The target is a DUF1652 domain-containing protein from an unclassified Pseudomonas.

Target sequence (residues named without a prefix): MFSLSYIRRTLEKSFAPLACECTVGADARLTVRIFDRDTGRVDLVVTGITIEKLRSAEAVAKMVDELRYEIDGNTLRAAQVAE

Starting antibody Fv (heavy chain H: and light chain L:, each numbered sequentially): VH: EVQLVESGGDLVKPGGSLKLSCAASRFTFSEYSMSWVRQTPDKRLEWVATILALFGTTYYPDSVKGRFTISRDNAKNTLYLQMSSLRSEDTAMYYCAREDGRNLQYWGQGTSVTVSS VL: DVVMTQTPLSLPVSLGDQASISCRSSQSLVNSNGNNFLHWYLQKPGQSPKVLMYKASNRYSGVSDRFSGSGSGTDFTLKISRVEAEDLGVYFCSQNLGGSHTFGAGTKLELK

The two are predicted to dock like this:
């Protein structure tokens, strides 16, 4: 249930139509990349996520909420600057 | 039940520094994003800082950016606000608050900061 | 910066009245997955603020069904169907779409 595959599927579902890449380093730290598949525009990169904290559906849902909070904030800032 | 207790409020002169603490108990502190919000004498609410639980990302409004630093010590269940270059407009009751679903669900009783000559 | 504008700033009522409070934002509060990140807080005298409504229309646990929230995007309304003494205090709307929080100036609900 709380495998890397579950995390990947949950991220893909949560951020569709954006693409998500999840990689785990030798230090058991997760890196998440959320990007536009067609243009390659990267909307968010978060590194150093401790996988041990992602052992429940609730924990994964909290991670998704934090990722979305950051994307929403980045999008809002970009819109304000582009004026 | 969730408990948040702020401390460290004081009377300070303009240009001074102060460090506020928020002792958290009766919940798993490390799992929750935390914020500082102040209430000015005219009773307006102003958000001051946020620190995210998982990522540790910090956010500040322009009014305090560069002067205030939010931090946490998960081993001590304590949230901090380091304030420097204090101004009279920083006078307020300072609350710490626990985020739940991005709303500020639980607030402490507040600690009073007065910046005056 | 997202500016939150509340009206009215003072709302005198009699117990049993309906009450309506308006909140407008300078930018849309709809996030990347379609939720409105507009919340309502109530601060009773001598107390810290408490969450009343979240995501525009959802009542927080323990909040009376006399409270209802509506609106989307930039215009939001909080309604109280029958005001009771426990409802008196200051109501704040708030946004937290991402990277910031902004509060309205507050609406004081008080007895005539």
């Amino acid at each position: 249930m709380f495998s890397l595959s579950y995390i990947r599927r949950t991220l893909e579902k949560s951020f569709a139509p954006l693409a998500c890449e999840c990689t785990v380093g030798a230090d058991a730290r997760l890196t998440v990349r959320i990007f536009d598949r067609d243009t390659g525009r990267v909307d968010l990169v978060v590194t150093g996520i401790t996988i041990e904290k992602l052992r429940s559906a609730e924990a994964v849902a909290k991670m998704v909420d934090e990722l979305r909070y950051e994307i929403d904030g980045n999008t809002l800032r970009a819109a304000q600057v582009a004026e | 039940e969730v408990q948040l207790v702020e401390s460290g409020g004081d009377l300070v002169k303009p240009g001074g520094s102060l460090k506020l603490s928020c002792a958290a108990s009766r919940f798993t502190f490390s799992e929750y994003s935390m914020s500082w919000v102040r209430q000015t004498p005219d009773k307006r609410l102003e958000w001051v800082a946020t620190i995210l639980a998982l990522f540790g990302t910090t956010y500040y409004p322009d009014s305090v950016k560069g002067r205030f630093t939010i931090s946490r010590d998960n081993a001590k269940n304590t949230l901090y606000l380091q304030m420097s270059s204090l101004r009279s407009e920083d006078t307020a009751m300072y609350y710490c608050a626990r985020e739940d679903g991005r709303n500020l669900q639980y607030w402490g009783q507040g600690t009073s900061v007065t910046v005056s000559s | 910066d997202v500016v939150m504008t509340q009206t009215p700033l003072s709302l005198p009522v009699s117990l049993g009245d309906q009450a309506s409070i308006s909140c407008r934002s300078s930018q849309s509060l709809v996030n990347s997955n379609g939720n409105n990140f507009l919340h309502w807080y109530l601060q009773k005298p001598g107390q810290s603020p408490k969450v009343l409504m979240y995501k525009a229309s959802n009542r927080y646990s323990g909040v009376s069904d006399r409270f209802s929230g509506s609106g989307s995007g930039t215009d939001f309304t909080l309604k109280i169907s029958r005001v009771e003494a426990e409802d008196l205090g200051v109501y704040f709307c708030s946004q937290n779409l991402g990277g910031s929080h902004t509060f309205g100036a507050g609406t004081k609900l008080e007895l005539k």

All structures and binding effects here are predicted from computed models, not measured.

## Round 1

Does H:L54I + H:R102K make the binder stick better to the target?

Prediction: No, binding stays roughly where it was, and the starting design remains the parent sequence. H:I54 keeps the leucine's backbone hydrogen bond to E66, adds one to K53 and rests against K62, M63 and E66. The lysine loses the arginine's salt bridges to D65 and D72, so gains and losses may cancel.

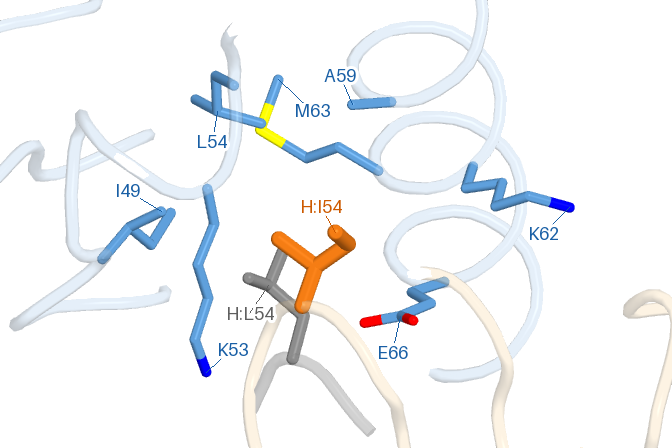
H:L54I near K53, K62, M63 and E66, with the old side chain gray, the new one orange and target residues blue. Only one of the repeated predictions is pictured each time, with dashes for its possible hydrogen bonds; the text follows the consensus of the predictions, so the two can differ.

## Round 2

Is binding better after L:G99F, or not?

Prediction: It is worse, and the edit is dropped. The phenylalanine reaches G73 and T75, but the glycine's backbone hydrogen bond to Y69 disappears, as does the packing of H:T57 against E70. In this setting, the ring seems to disturb more than it adds.

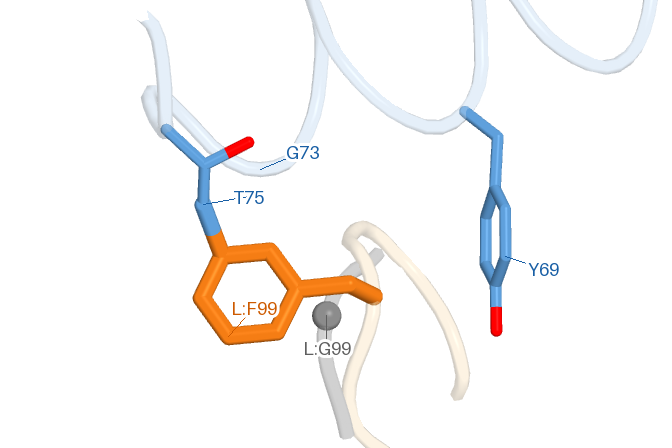
L:G99F with Y69, G73 and T75.

## Round 3

Is H:R102L something I'd regret ordering, binding-wise?

Prediction: Not really; binding is about unchanged, and the parent sequence stays. Leucine gives up the salt bridges to D65 and D72 but lies against D65 and Y69. Nonpolar contact can apparently stand in for charge pairing here.

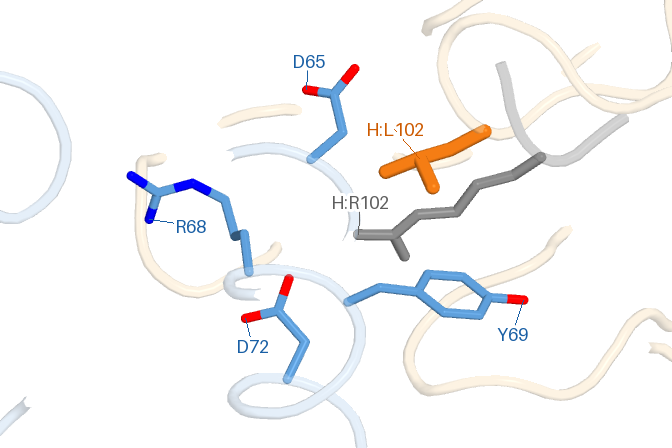
H:R102L with D65, Y69 and D72.

## Round 4

How does H:E31Q + L:G98V fare compared with the parent sequence?

Prediction: It fares worse and is set aside. H:Q31 only grazes K62, as the glutamate does. Valine adds no firm contact, while L:N31 loses its packing against D72 and L:S32 its hydrogen bonds to that residue. The branched side chain may displace the neighboring light-chain loop, though the edits are not separated.

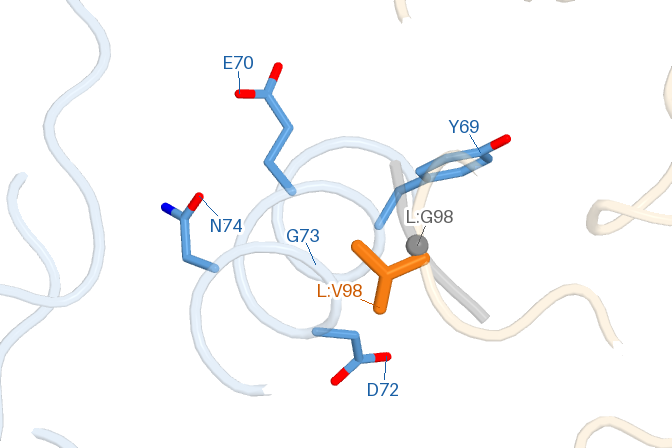
L:G98V with Y69, D72 and G73.

## Round 5

How does predicted affinity change with H:R102Q + L:N33Q?

Prediction: It falls, so neither edit is kept. L:Q33 retains the asparagine's contact with R68 and adds hydrogen bonds to R68 and the S14 backbone, but L:S32 loses its own bond to R68, and H:F55 leaves M63. H:Q102 forfeits the salt bridges without packing as leucine does, which may contribute.

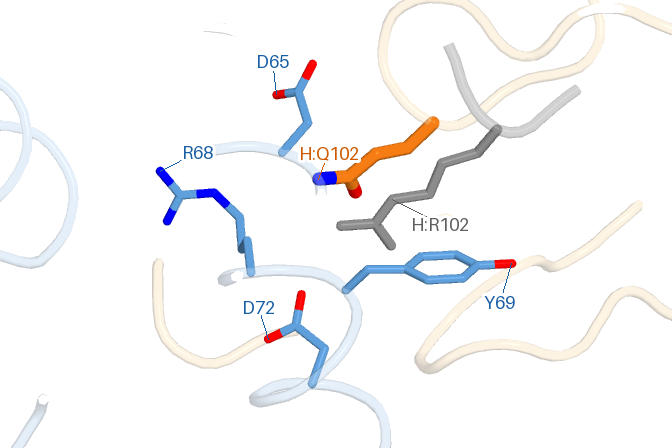
H:R102Q with D65, R68, Y69 and D72.

## Round 6

Is H:E31D + H:L52I + H:R102E + L:G98T better, worse or the same as the parent sequence?

Prediction: Far worse, and it is discarded. The model cannot place this variant reliably, so its contacts are unknown. Glutamate in place of H:R102 could be repelled by D65 and D72, and threonine could crowd the site of L:G98, but no single edit can be blamed.

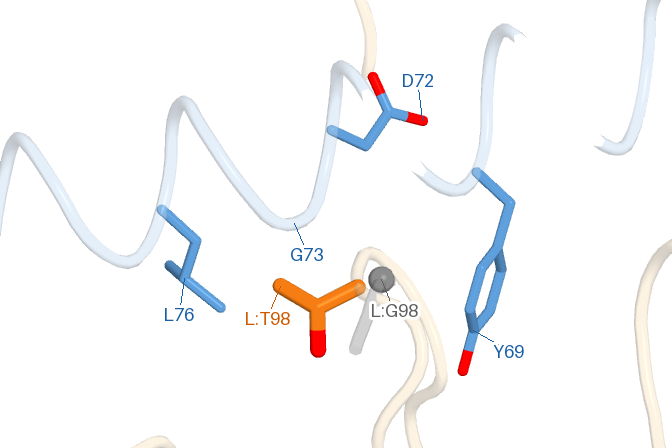
L:G98T laid onto the parent sequence's pose, with Y69, D72, G73 and L76.

## Round 7

Does H:E31L help the binder hold on to the target?

Prediction: Yes, it improves binding and enters the parent sequence. Where glutamate only brushes K62, leucine in this first heavy-chain loop settles against A59 and K62. H:Y32 and H:L54 also gain packing against K62, and H:L54 against E66. The alanine methyl and the lysine's hydrocarbon stem probably offer a nonpolar patch on the target helix.

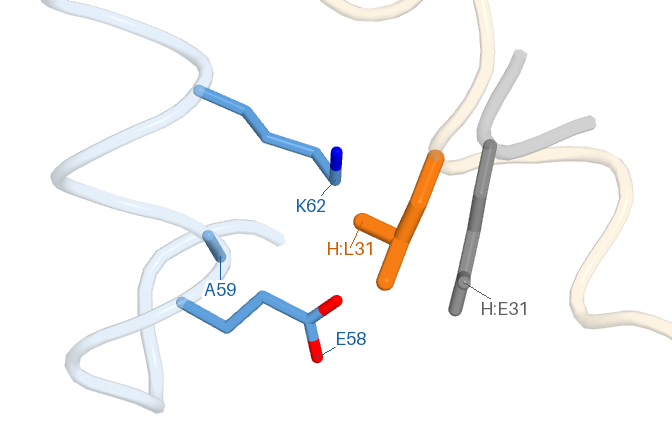
H:E31L with E58, A59 and K62.

## Round 8

After H:T57Y, is binding better or not?

Prediction: It is far worse, and the edit is rejected. Threonine in the second heavy-chain loop both touches and hydrogen-bonds to E70, whereas tyrosine lies against V81 instead. H:L52 also comes away from E70, and L:N33 from R68. The weakened hold on E70 is a plausible cause.

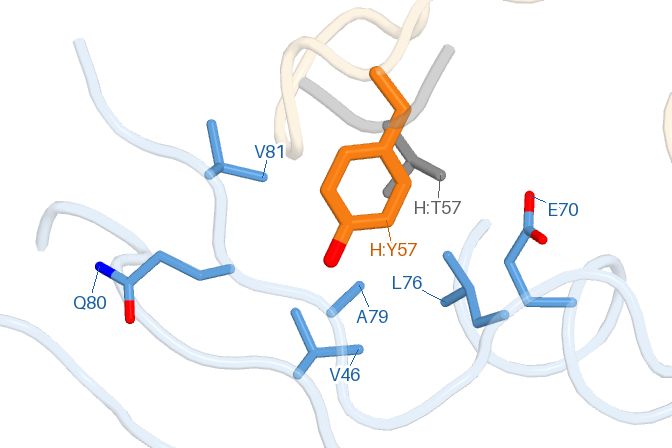
H:T57Y with E70 and V81.

## Round 9

Would I regret ordering H:A53Y + H:F55S?

Prediction: Probably; binding gets much worse, so the parent sequence stands. No reliable bound arrangement emerges. In the parent sequence, both positions make backbone hydrogen bonds to E66, and H:F55 nestles among V46, I49, M63 and L67. Serine would leave that hydrophobic site unfilled, although the bulk of H:Y53 may also matter.

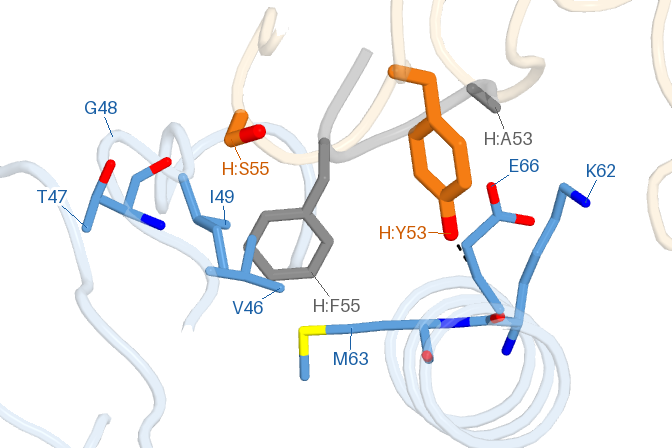
H:A53Y + H:F55S with V46, I49, M63 and E66.

## Round 10

How does H:L31Q fare against the target?

Prediction: It fares far worse than the parent sequence, so leucine stays. Glutamine loses A59 and scarcely reaches K62, and the packing that H:Y32 and H:L54 gain in round 7 vanishes. This suggests that leucine helps through its nonpolar surface, beyond simply removing glutamate's charge.

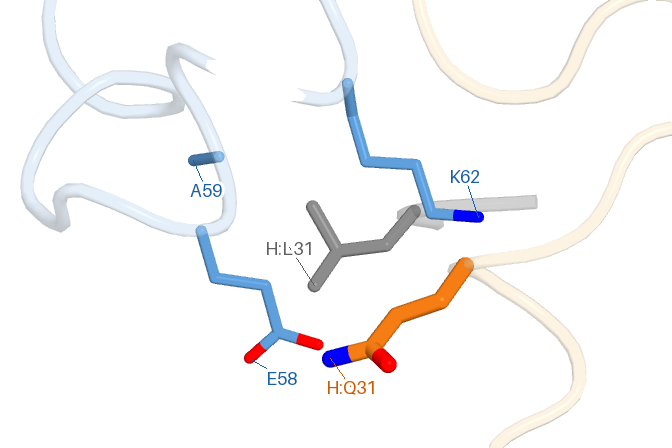
H:L31Q with E58, A59 and K62.

## Round 11

What happens to predicted affinity with H:A53K + L:Q27N + L:N31R + L:G99K?

Prediction: It falls steeply, and nothing is carried forward. The original residues contact E66, Q80, D72 and Y69, respectively. The variant yields no trustworthy complex, so contacts cannot explain the loss. Several long, positive side chains may be hard to accommodate at once.

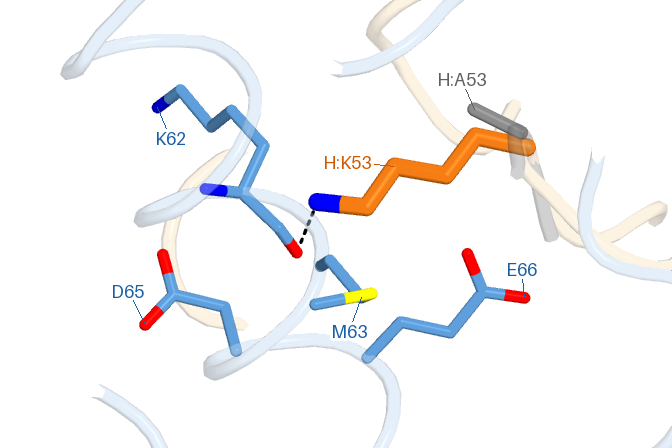
H:A53K with K62, D65 and E66.

## Round 12

Is L:N31R better, worse or the same for binding?

Prediction: About the same, so asparagine is retained. Arginine in the first light-chain loop still touches D72, but loses the hydrogen bond and forms no salt bridge. L:S32 also loses a hydrogen bond to D72 and L:N33 leaves R68, perhaps offset by new packing of H:R102 against D72.

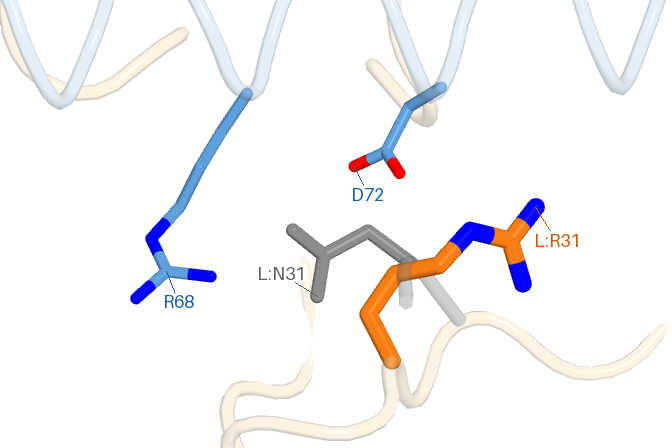
L:N31R with R68 and D72.

## Round 13

Does H:R102Q + L:L97R make the binder stick better?

Prediction: No, it makes binding worse and is not adopted. Glutamine loses the D72 salt bridge and most of the contact with Y69, while L:R97, like the leucine, only skims the target. L:G99 loses its backbone bond to Y69 and H:L54 its packing against K62, with no evident compensation.

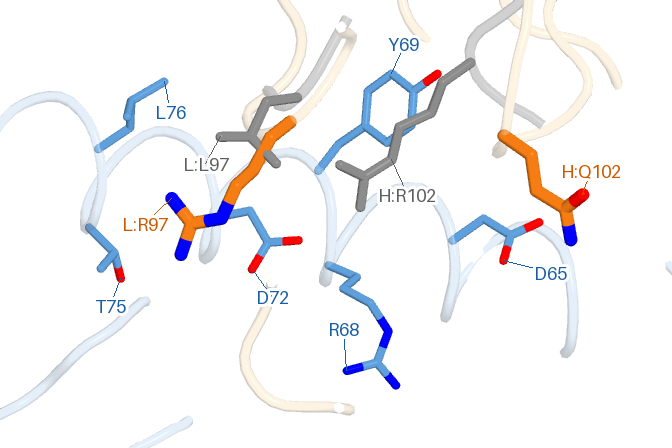
H:R102Q + L:L97R with Y69, D72, T75 and L76.

## Round 14

Is binding better after H:T57Y + L:G99F, or not?

Prediction: Better, yes, and both edits join the parent sequence. L:F99 keeps the glycine's backbone bond to Y69 and spreads across Y69, E70, G73, N74 and R77. H:Y57 lacks the threonine's hydrogen bond but stays against E70, and L:Q27 gains a hydrogen bond to Q80.

Each edit is harmful alone, although L:G99F is tested singly only before H:E31L is added. Together, the rings both meet E70 and may steer each other into a better fit.

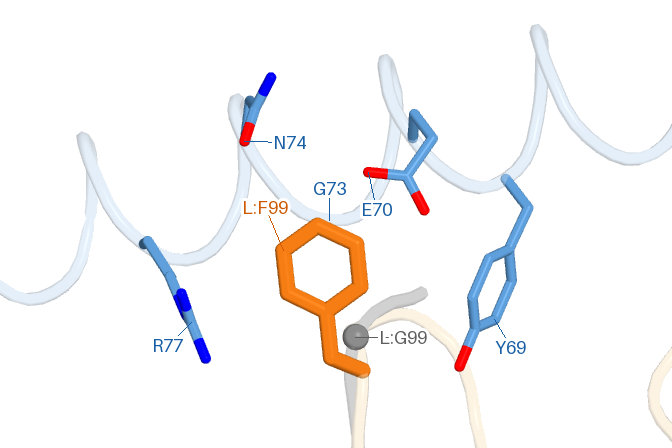
L:G99F with Y69, E70, G73, N74 and R77.

## Round 15

On this parent sequence, is H:R102Q + L:L97R an order I'd regret?

Prediction: Probably; binding gets far worse, and the pair is left out. Glutamine keeps Y69 and hydrogen-bonds to the D65 backbone, but loses the salt bridge and packing with D72. L:R97 keeps the leucine's contact with L76 but not D72. L:F99 also loses its backbone bond to Y69, and L:Q27 leaves Q80, so the cost seems spread over several sites.

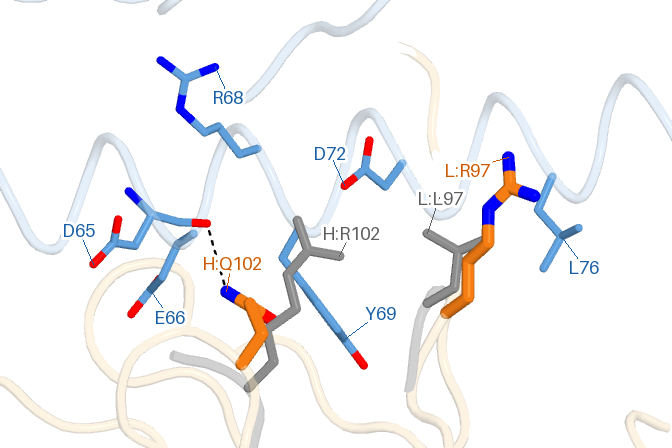
H:R102Q + L:L97R with D65, Y69, D72 and L76.

## Round 16

How does H:S33T + L:G98A compare with the parent sequence?

Prediction: It fares worse and is dropped. H:T33 makes only glancing contact with E66, like the serine. L:A98 gains packing against D72, but L:L97 loses it, H:Y59 leaves Y69 and L:Q27 no longer rests against Q80. Even a methyl group may upset the third light-chain loop here, though the threonine could share the blame.

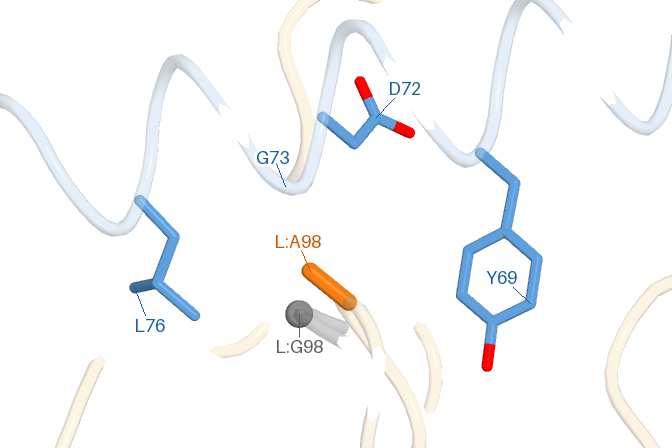
L:G98A with Y69, D72, G73 and L76.

## Round 17

What change in predicted affinity follows H:N103A + L:F37L + L:L97R + L:H101L?

Prediction: It rises, and all four edits are kept. L:R97 gives up the leucine's packing against L76 but stays against D72 and hydrogen-bonds to its backbone. H:Y32 gains a hydrogen bond to E58, while L:Q27 lets go of Q80. The other edited positions have little or no target contact before or after, so any effect is probably indirect. Unlike in rounds 13 and 15, L:R97 is accompanied by H:R102, but no edit can be credited alone.

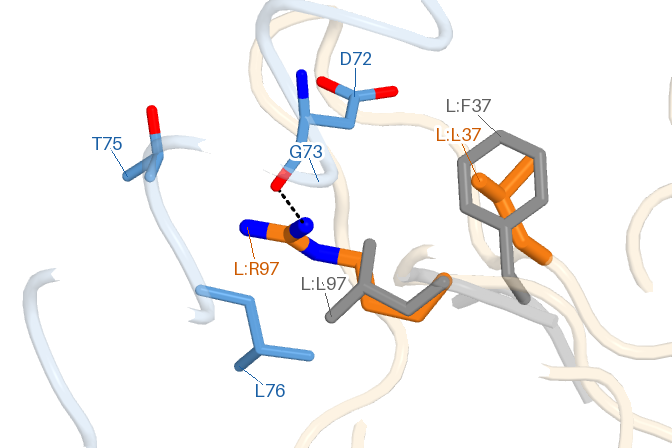
L:L97R + L:F37L with D72, G73, T75 and L76.

## The final design

The best design carries H:E31L + H:T57Y + H:N103A + L:F37L + L:L97R + L:G99F + L:H101L. It is predicted to bind far better than the start, with a confidently modelled interface.

Final sequence: VH: EVQLVESGGDLVKPGGSLKLSCAASRFTFSLYSMSWVRQTPDKRLEWVATILALFGYTYYPDSVKGRFTISRDNAKNTLYLQMSSLRSEDTAMYYCAREDGRALQYWGQGTSVTVSS VL: DVVMTQTPLSLPVSLGDQASISCRSSQSLVNSNGNNLLHWYLQKPGQSPKVLMYKASNRYSGVSDRFSGSGSGTDFTLKISRVEAEDLGVYFCSQNRGFSLTFGAGTKLELK

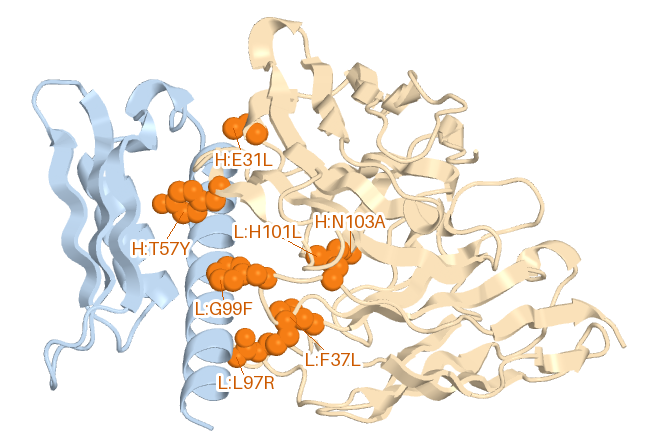
The final complex, with the target pale blue, the binder pale orange and side chains that differ from the start as orange spheres.

## What this target wants

The predictions favor nonpolar side chains along the target's helical face: leucine at H:31 beside A59, leucine or perhaps isoleucine at H:54, and phenylalanine at H:55 among V46, I49, M63 and L67. Backbone hydrogen bonds from H:53 through H:55 hold E66. Around Y69 and E70, the aromatic H:Y57 and L:F99 are favored as a pair, supported by H:L52 and H:Y59.

Near D72, the models favor hydrogen-bond donors: L:N31, L:S32 and, with its accompanying edits, L:R97. H:R102 pairs with D72 and covers Y69, although leucine does about as well in the starting design.

The predictions argue against glutamate or glutamine at H:31, and against introducing either ring of the aromatic pair alone. Every variant that replaces L:G98, enlarges H:A53, removes the H:F55 ring or puts glutamine or glutamate at H:102 is also predicted to bind worse, though those edits always come with others and their individual costs remain uncertain.